Interviewer: The target is cell division protein BolA from Cellvibrionales: MESSVRLEINKLLEKQFPNCKIKVEGDNGHYGIDITGEIFSGLNSVKRQQSVYQVINDYIKNGTIHAVIIKACTPDEI

The starting antibody Fv, numbered sequentially along each chain, is: VH: QVQLQESGPGLVQPSQSLSITCTVSGFSLSFSEVHWVRQSPGKGLEWLGVILGDGIEEYNAAFISRLSISKDNSKSQVFFKMNSLQTNDTAIYFCVRDSAPYPGPDYWGQGTLVTVSA VL: DVLMTQTPLSLPVSLGDQASISCRSSQTLLFANGNTYLEWYLQKPGQSPKLLIYKASNRVSGVPDRFSGSGSGTDFTLKISRVEAADLGVYYCFQEGYDNFTFGGGTKLEIK

Structure prediction before any mutation:
């Protein structure tokens, strides 16, 4: 059940961010998302987080995601 | 309905610290950003900083040495503290919600006037 | 910091006129994700700023269609097709793409 949510999040992110490296960790409503791509170039952390929140918004609204930590970077920032 | 309300001291003496509490309702602090903005006759609108849903803080570089923002998600409160006030820090201070799906910072509190006077 | 320059500083009009307000940014506000992070606010006397336009051209729900935003890159325009008394006040442009979020200096829309 919990691994299914992590996999679903990963699928949503891969669909929306096809040119990014994506790593999703966590369970029990607490997830970490590492995402790397040039799509974040020049963009501040607020807009980076919001772009991820939009993708997972349904899971936030229904309470499946309780807390999330997002690390969104360009390749140069790794 | 989304609401934000600032509560501050009104009058502060030079060199003292300013503390303002922003109490919010109608949205969750866990997945929203709250900005702090001030308005003064000399400098217009100035962005001061933001606290993100996950607790990350970002500050205007001009203020980073004397400003801290924190929050308590369970109390629906955001806390603003600025040290070493000077008379040119006299301004109306606002907290502002940033909504994830669409608009930029969209809901503003009424603002609280802070006067720095000897 | 991204400098936001508004012109004119004051714009006197008659009711019913079209008004046009310019905002120029020192850096492009078009980002790699295809979004343009430019907002317009109206502040009426004694009130907090109210968001009118986000992402350069999108009206917030409830904003009349006589308000339109245009532009991309570094040059932006807010147009009001038929100015009403409720439209008077100070208009600010605002960028939220870069680290230090910055406002324009404001344009006061006032009666001739």
């Amino acid at each position: 059940m919990e691994s299914s949510v992590r996999l679903e999040i990963n699928k949503l992110l891969e669909k929306q961010f096809p040119n990014c490296k994506i790593k999703v960790e966590g369970d029990n409503g607490h997830y970490g998302i590492d995402i790397t791509g040039e799509i974040f170039s020049g963009l501040n952390s607020v807009k980076r987080q919001q772009s991820v929140y939009q993708v997972i918004n349904d899971y936030i609204k229904n309470g499946t995601i309780h807390a999330v930590i997002i690390k969104a970077c360009t390749p140069d920032e790794i | 309905q989304v609401q934000l309300q600032e509560s501050g001291p009104g009058l502060v003496q030079p060199s003292q610290s300013l503390s303002i509490t922003c109490t919010v309702s109608g949205f969750s602090l866990s997945f929203s950003e709250v900005h702090w903005v001030r308005q003064s006759p000399g400098k217009g609108l100035e962005w001061l900083g933001v606290i993100l849903g996950d607790g990350i803080e970002e500050y205007n570089a001009a203020f980073i040495s004397r400003l801290s923002i924190s929050k308590d998600n369970s109390k629906s409160q955001v806390f603003f503290k600025m040290n070493s006030l000077q008379t040119n820090d006299t301004a109306i201070y606002f907290c502002v919600r940033d909504s994830a799906p669409y608009p930029g910072p969209d809901y503003w509190g009424q603002g609280t006037l802070v006067t720095v006077s000897a | 910091d991204v400098l936001m320059t508004q012109t004119p500083l004051s714009l006197p009009v008659s009711l019913g006129d079209q008004a046009s307000i310019s905002c120029r940014s020192s850096q492009t506000l078009l980002f790699a994700n295809g979004n343009t992070y430019l907002e317009w606010y109206l502040q009426k006397p004694g009130q907090s700023p109210k968001l009118l336009i986000y992402k350069a051209s999108n009206r917030v729900s409830g904003v009349p269609d006589r308000f339109s935003g245009s532009g991309s890159g570094t040059d932006f325009t807010l147009k009001i097709s038929r100015v009403e008394a409720a439209d008077l006040g100070v208009y600010y442009c605002f960028q939220e793409g870069y680290d230090n979020f910055t406002f324009g200096g404001g344009t006061k829309l006032e009666i001739k």

Designer: All structures and binding effects here are computed predictions, not measurements.

Interviewer: Round one is VH Ala100Phe + VL Glu96Ala. The alanine touches target Gln50, while the glutamate salt-bridges target Lys47 and bonds to Asn44 through its backbone. What happens?

Designer: Computed binding goes up, and both changes carry forward. VH Phe100 reaches target Tyr53, Gln54 and Asn57, while VL Ala96 keeps only the backbone bond. Broader coverage of the helix may outweigh the lost salt bridge.

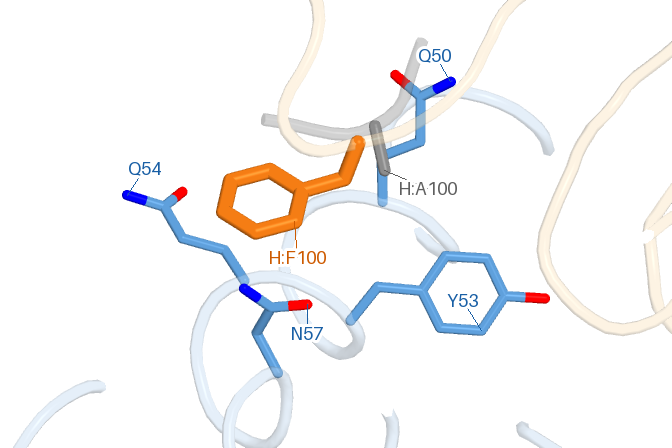
VH Ala100Phe beside target Gln50, Tyr53, Gln54 and Asn57, with the old side chain gray, the new orange and the target's residues blue. Each close-up shows one of several predicted models, with close polar atoms joined by dashes; some don't hold up in repeat predictions, and the text doesn't count them.

Interviewer: Next is VH Asp54Ser + VL Gly97Arg. The aspartate hydrogen-bonds to target Gln49, the glycine backbone to Asn44.

Designer: The pair ranks worse. The arginine adds a bond to target Gly42's backbone, but the serine trades Gln49 for contact with Ile69, and VH Glu58 loses its bond to target Ser45. Those lost bonds may explain it.

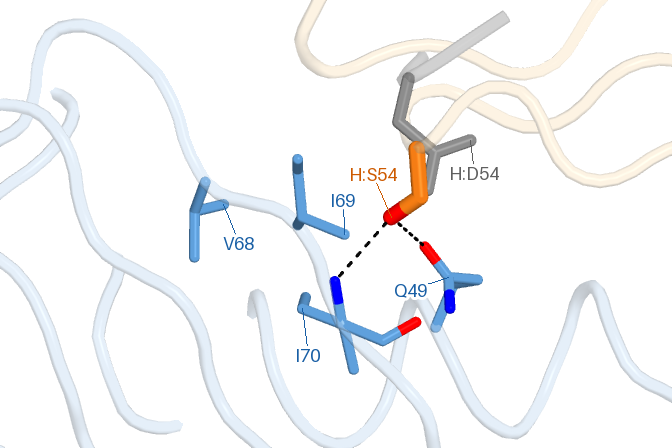
VH Asp54Ser near target Gln49, Val68, Ile69 and Ile70.

Interviewer: What about VH Glu58Trp + VL Tyr37Lys? The glutamate bonds to target Ser45, and the tyrosine rests against Leu43 and Lys47.

Designer: The predicted effect is strongly negative, and the complex cannot be modelled reliably. The tryptophan may be too bulky, or the lysine may repel target Lys47.

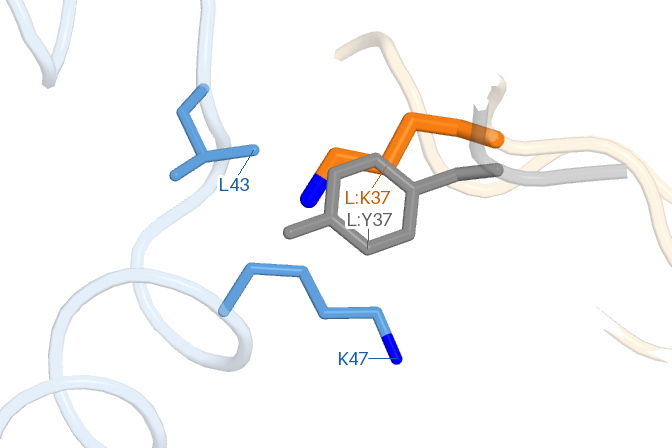
VL Tyr37Lys, laid onto the earlier design's pose, with target Leu43 and Lys47.

Interviewer: Then VH Phe100Leu + VL Ala96Pro, where the ring covers target Tyr53, Gln54 and Asn57 and the alanine backbone bonds to Asn44?

Designer: It ranks about level, so neither stays. The leucine only grazes target Gln50 and Tyr53, and VH Glu33 loses its Gln50 bond. Proline's added contact with target Lys47 may compensate.

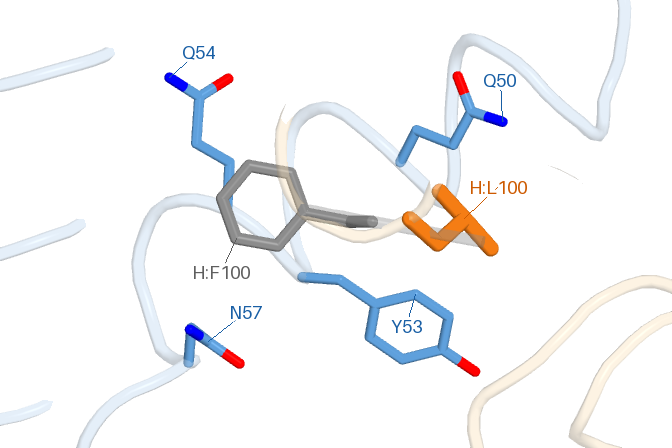
VH Phe100Leu with target Gln50, Tyr53, Gln54 and Asn57.

Interviewer: Now VH Glu33Leu + VL Tyr98Asp. The glutamate touches target Val46 and bonds to Gln50; the tyrosine backbone bonds to Asn44.

Designer: Computed binding goes down sharply. The Val46 contact and Asn44 bond survive, but the Gln50 bond goes, and VH Phe31 and VH Phe100 lose target Tyr53 and Asn57 respectively. Leucine's branching or the new charge may unsettle the fit.

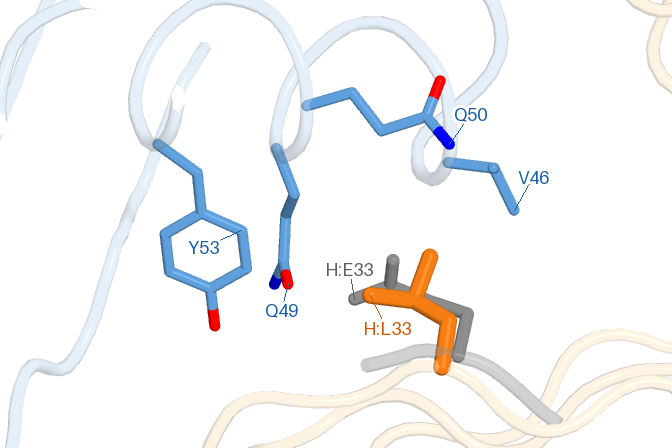
VH Glu33Leu among target Val46, Gln49, Gln50 and Tyr53.

Interviewer: And VH Val50Ile + VL Tyr98Ser? The valine meets target Val46, and the tyrosine has that backbone bond.

Designer: The predicted effect is neutral, and neither is kept. Both contacts persist, suggesting that VL position 98 works mainly through its backbone.

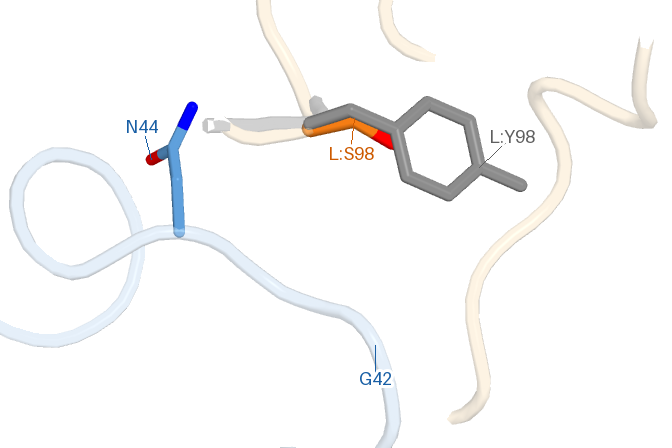
VL Tyr98Ser beside target Gly42 and Asn44.

Interviewer: How does VL Tyr98Arg + VL Asp99Leu fare? Both original residues contact target Asn44.

Designer: It is inferior by the score. The leucine still meets Asn44, but the arginine merely brushes it, and VL Gly97 loses its backbone-to-backbone bond there. The loop's hold on Asn44 seems disturbed.

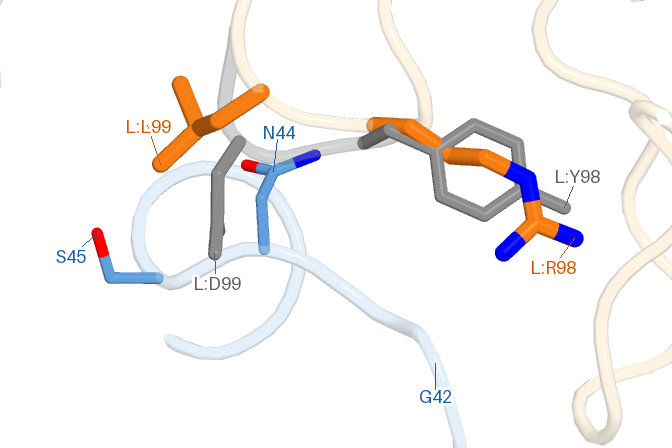
VL Tyr98Arg + VL Asp99Leu near target Gly42, Asn44 and Ser45.

Interviewer: Next, VH Phe31Tyr + VL Tyr37Glu. The phenylalanine lies against target Tyr53, Ile60, Ile65 and His66, the tyrosine against Leu43 and Lys47.

Designer: This is expected to reduce affinity greatly. VH Tyr31 bonds to target His66's backbone but keeps only Ile60 of its packing partners. VL Glu37 salt-bridges target Lys47 but loses Leu43. Polar gains apparently cannot replace that hydrophobic contact.

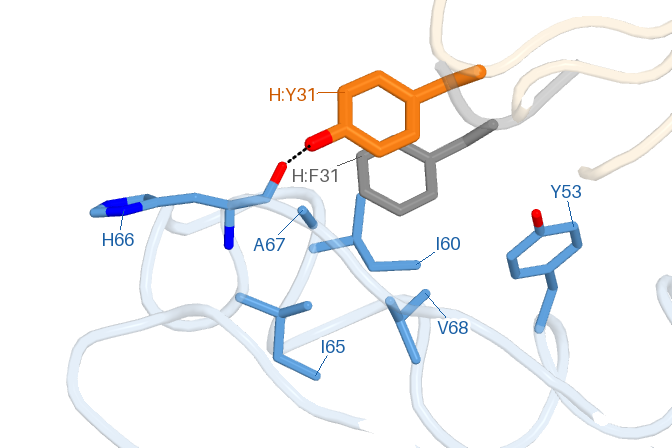
VH Phe31Tyr with target Tyr53, Ile60, Ile65, His66, Ala67 and Val68.

Interviewer: What of VL Ala96Arg + VL Phe101Trp? The alanine backbone bonds to target Asn44, and the ring touches Asn44 and Val46.

Designer: It ranks far worse, with no dependable binding arrangement. Crowding is plausible, as is repulsion between the arginine and target Lys47.

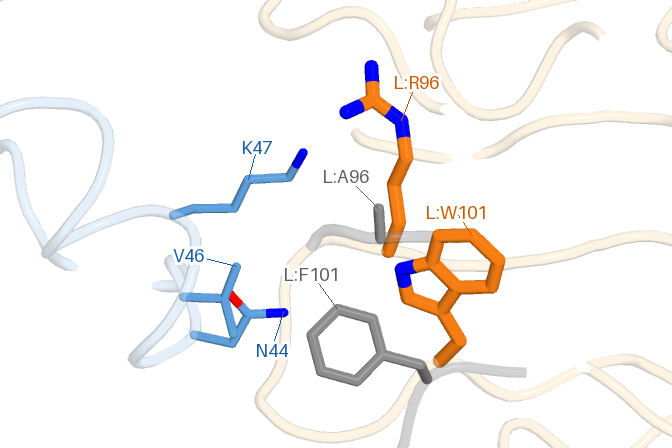
VL Ala96Arg + VL Phe101Trp with target Asn44, Val46 and Lys47.

Interviewer: Then VH Asp54Leu + VH Asp98Ser, replacing hydrogen-bond partners of target Gln49 and Gln50 respectively?

Designer: The predicted effect is negative. The leucine finds target Val68 and Ile69, while the serine hardly reaches Gln50. Both glutamines lose bonds, which probably costs more than the new packing returns.

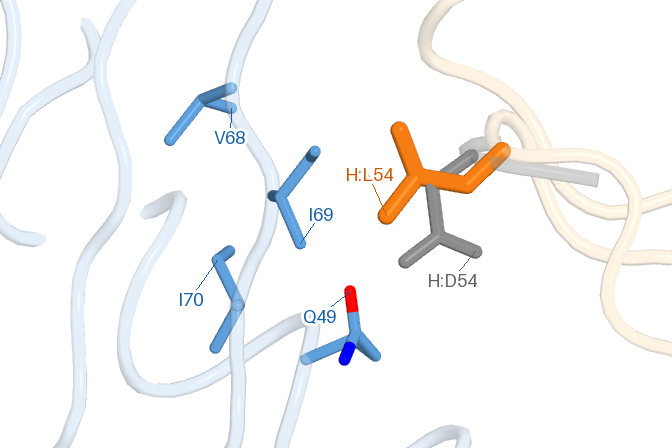
VH Asp54Leu near target Gln49, Val68, Ile69 and Ile70.

Interviewer: And VH Ser99Thr + VH Phe100Leu? The serine skims target Gln50; the ring covers Tyr53, Gln54 and Asn57.

Designer: Computed binding holds roughly steady, and neither stays. The threonine makes no lasting contact and the leucine keeps only target Tyr53, so an aromatic ring seems dispensable here.

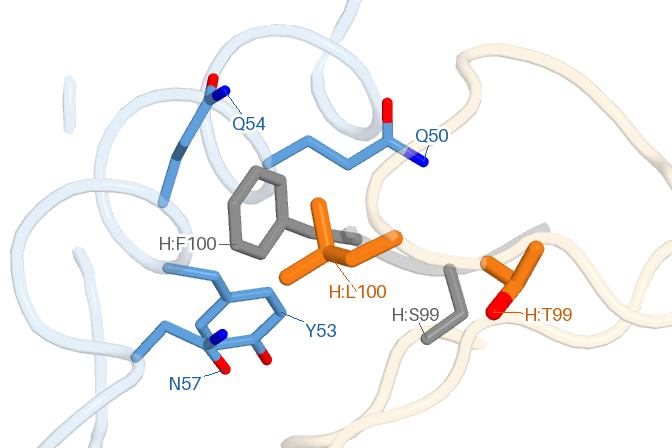
VH Ser99Thr + VH Phe100Leu with target Gln50, Tyr53, Gln54 and Asn57.

Interviewer: Now VH Phe100Leu + VL Ala96Ser, replacing that same ring and the alanine whose backbone bonds to target Asn44.

Designer: This is superior by the score and becomes the best design so far. The leucine meets target Gln54 and Asn57, and the serine keeps the backbone bond. Leucine's earlier pairings were neutral, which hints at a role for the small, polar serine, though these contacts don't explain the gain.

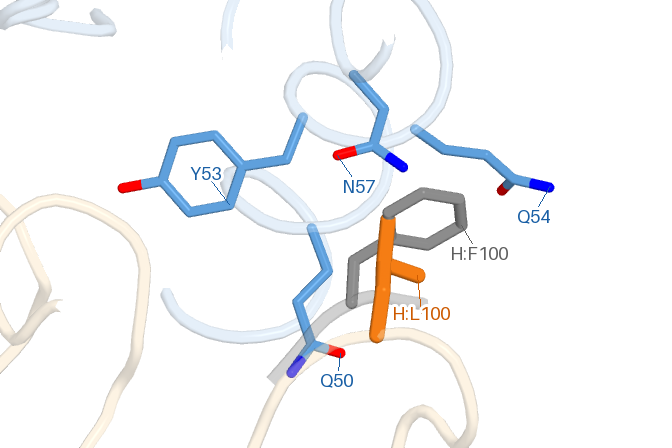
VH Phe100Leu against target Gln50, Tyr53, Gln54 and Asn57.

Interviewer: What about VL Phe31Glu + VL Ala32Ile? The ring touches target Gly42 and Leu43, the alanine Ile39.

Designer: It ranks about the same and is set aside. The glutamate retains target Leu43 and the isoleucine meets Ser41. New hydrogen bonds elsewhere, to target Tyr53, Ile70 and Lys47, may offset the lost packing.

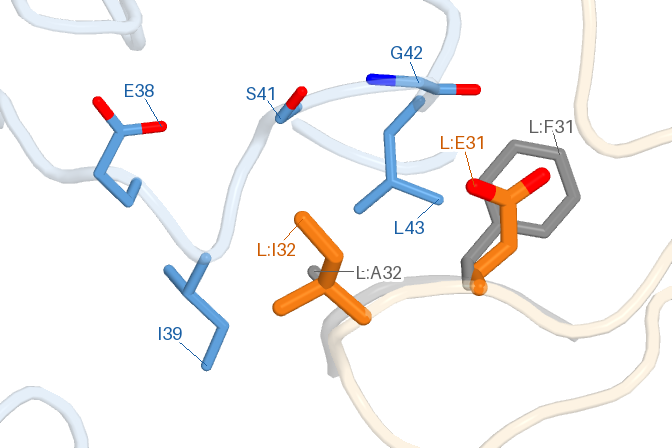
VL Phe31Glu + VL Ala32Ile beside target Glu38, Ile39, Ser41, Gly42 and Leu43.

Interviewer: Next is VH Ser30Glu + VH Ser99Asp. The first serine grazes target Tyr53 and His66, the second Gln50.

Designer: Predicted affinity is essentially unchanged, so the serines remain. Both acids stay on the fringe of the interface, where their charge presumably matters little.

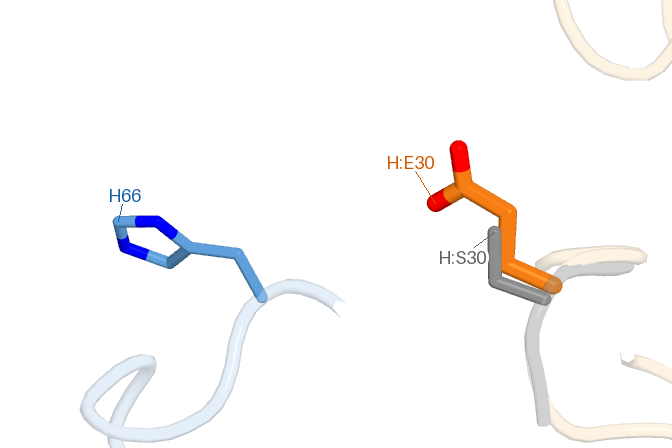
VH Ser30Glu near target His66.

Interviewer: And VH Glu58Thr + VL Tyr37Phe, at the bond to target Ser45 and the ring over Leu43 and Lys47?

Designer: The two are about even with the best design so far, which stands. The threonine scarcely reaches target Ser45, while the phenylalanine preserves both contacts. Given the lysine and glutamate results, the ring at VL position 37 appears more important than its hydroxyl.

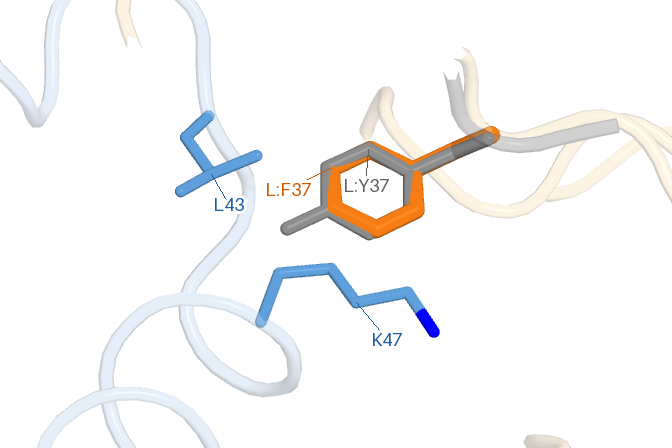
VL Tyr37Phe with target Leu43 and Lys47.

Interviewer: Then VH Phe31Leu + VL Ser96Thr? The ring now spans target Ile60 and Ile65 through Val68, and the serine backbone bonds to Asn44.

Designer: Computed binding goes down. The threonine adds a bond to target Lys47, but the leucine loses Ile60 and Val68, and VH Glu33, VH Val50 and VH Leu52 all leave target Val46. Thinner hydrophobic packing is the likely cost.

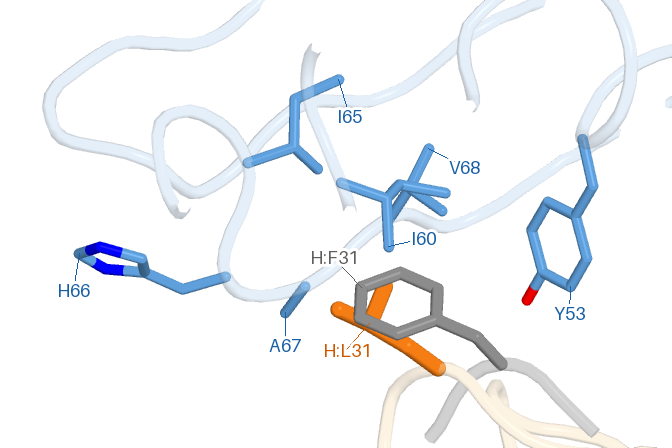
VH Phe31Leu with target Tyr53, Ile60, Ile65, His66, Ala67 and Val68.

Interviewer: Now VH Glu33Ala + VL Ala56Val. The glutamate touches target Val46 and bonds to Gln50; the alanine has no stable target contact.

Designer: The pair is expected to enhance affinity, and both carry forward. VH Ala33 keeps target Val46 without the Gln50 bond, and VL Val56 still makes no consistent contact. A small, uncharged residue may suit VH position 33, where the earlier leucine pairing ranked far worse, but an indirect effect of the valine is also possible.

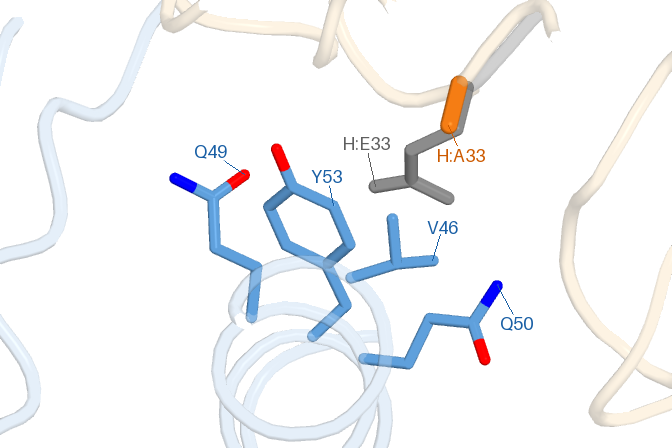
VH Glu33Ala among target Val46, Gln49, Gln50 and Tyr53.

Interviewer: What about VH Asp54Gln + VL Phe31Leu? The aspartate bonds to target Gln49 and Ile70's backbone, and the ring touches Gly42 and Leu43.

Designer: The predicted effect is negligible, and neither is adopted. Both replacements preserve those contacts. Unlike serine or leucine at VH position 54, glutamine keeps the Gln49 bond, suggesting that the bond matters more than the charge.

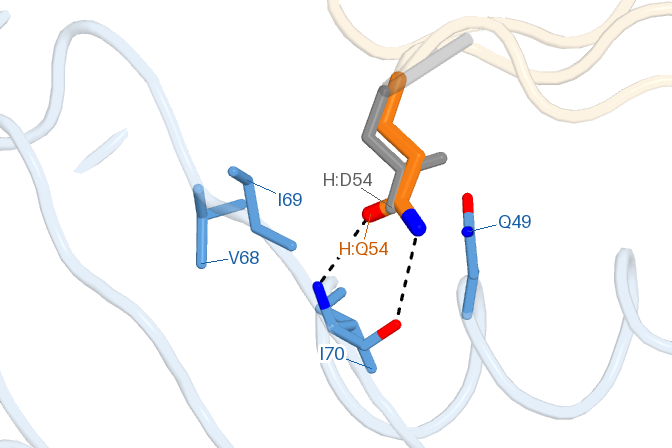
VH Asp54Gln near target Gln49, Val68, Ile69 and Ile70.

Interviewer: Which design is best overall?

Designer: The one combining VH Glu33Ala + VH Ala100Leu + VL Ala56Val + VL Glu96Ser. It ranks far better than the start, with a confidently predicted interface: VH: QVQLQESGPGLVQPSQSLSITCTVSGFSLSFSAVHWVRQSPGKGLEWLGVILGDGIEEYNAAFISRLSISKDNSKSQVFFKMNSLQTNDTAIYFCVRDSLPYPGPDYWGQGTLVTVSA VL: DVLMTQTPLSLPVSLGDQASISCRSSQTLLFANGNTYLEWYLQKPGQSPKLLIYKVSNRVSGVPDRFSGSGSGTDFTLKISRVEAADLGVYYCFQSGYDNFTFGGGTKLEIK

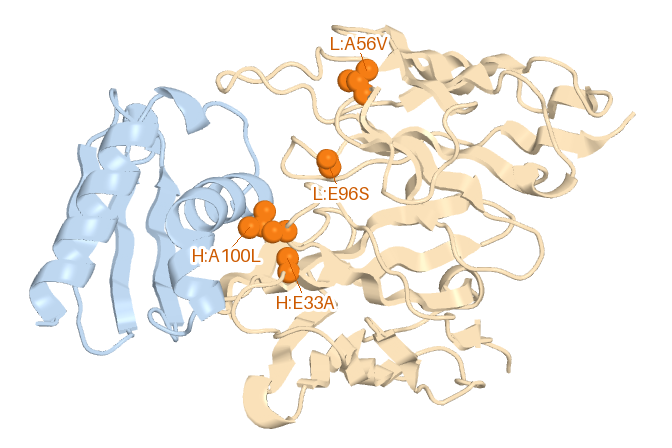
The final complex, with the target pale blue, the binder pale orange and side chains that differ from the start as orange spheres.

Interviewer: So what does this target want from a binder?

Designer: With the caution that every change came paired, the predictions favor phenylalanine at VH 31 over target Tyr53, Ile60 and Ile65 through Val68, and an aromatic ring at VL 37 over Leu43 and Lys47. Target Val46 suits nonpolar neighbors: VH Ala33, VH Val50, VH Leu52 and VL Phe101. Leucine or phenylalanine at VH 100 covers the target helix around Tyr53 and Gln54.

They also favor side chains at VH 54 and VH 98 that hydrogen-bond to target Gln49 and Gln50, and an undisturbed VL 96 to 98 backbone holding Asn44. Serine fits VL 96, where it bonds to target Lys47 in the final model. They disfavor positive charge facing Lys47, tryptophan at VH 58 or VL 101, and trading hydrophobic packing for an extra salt bridge or hydrogen bond.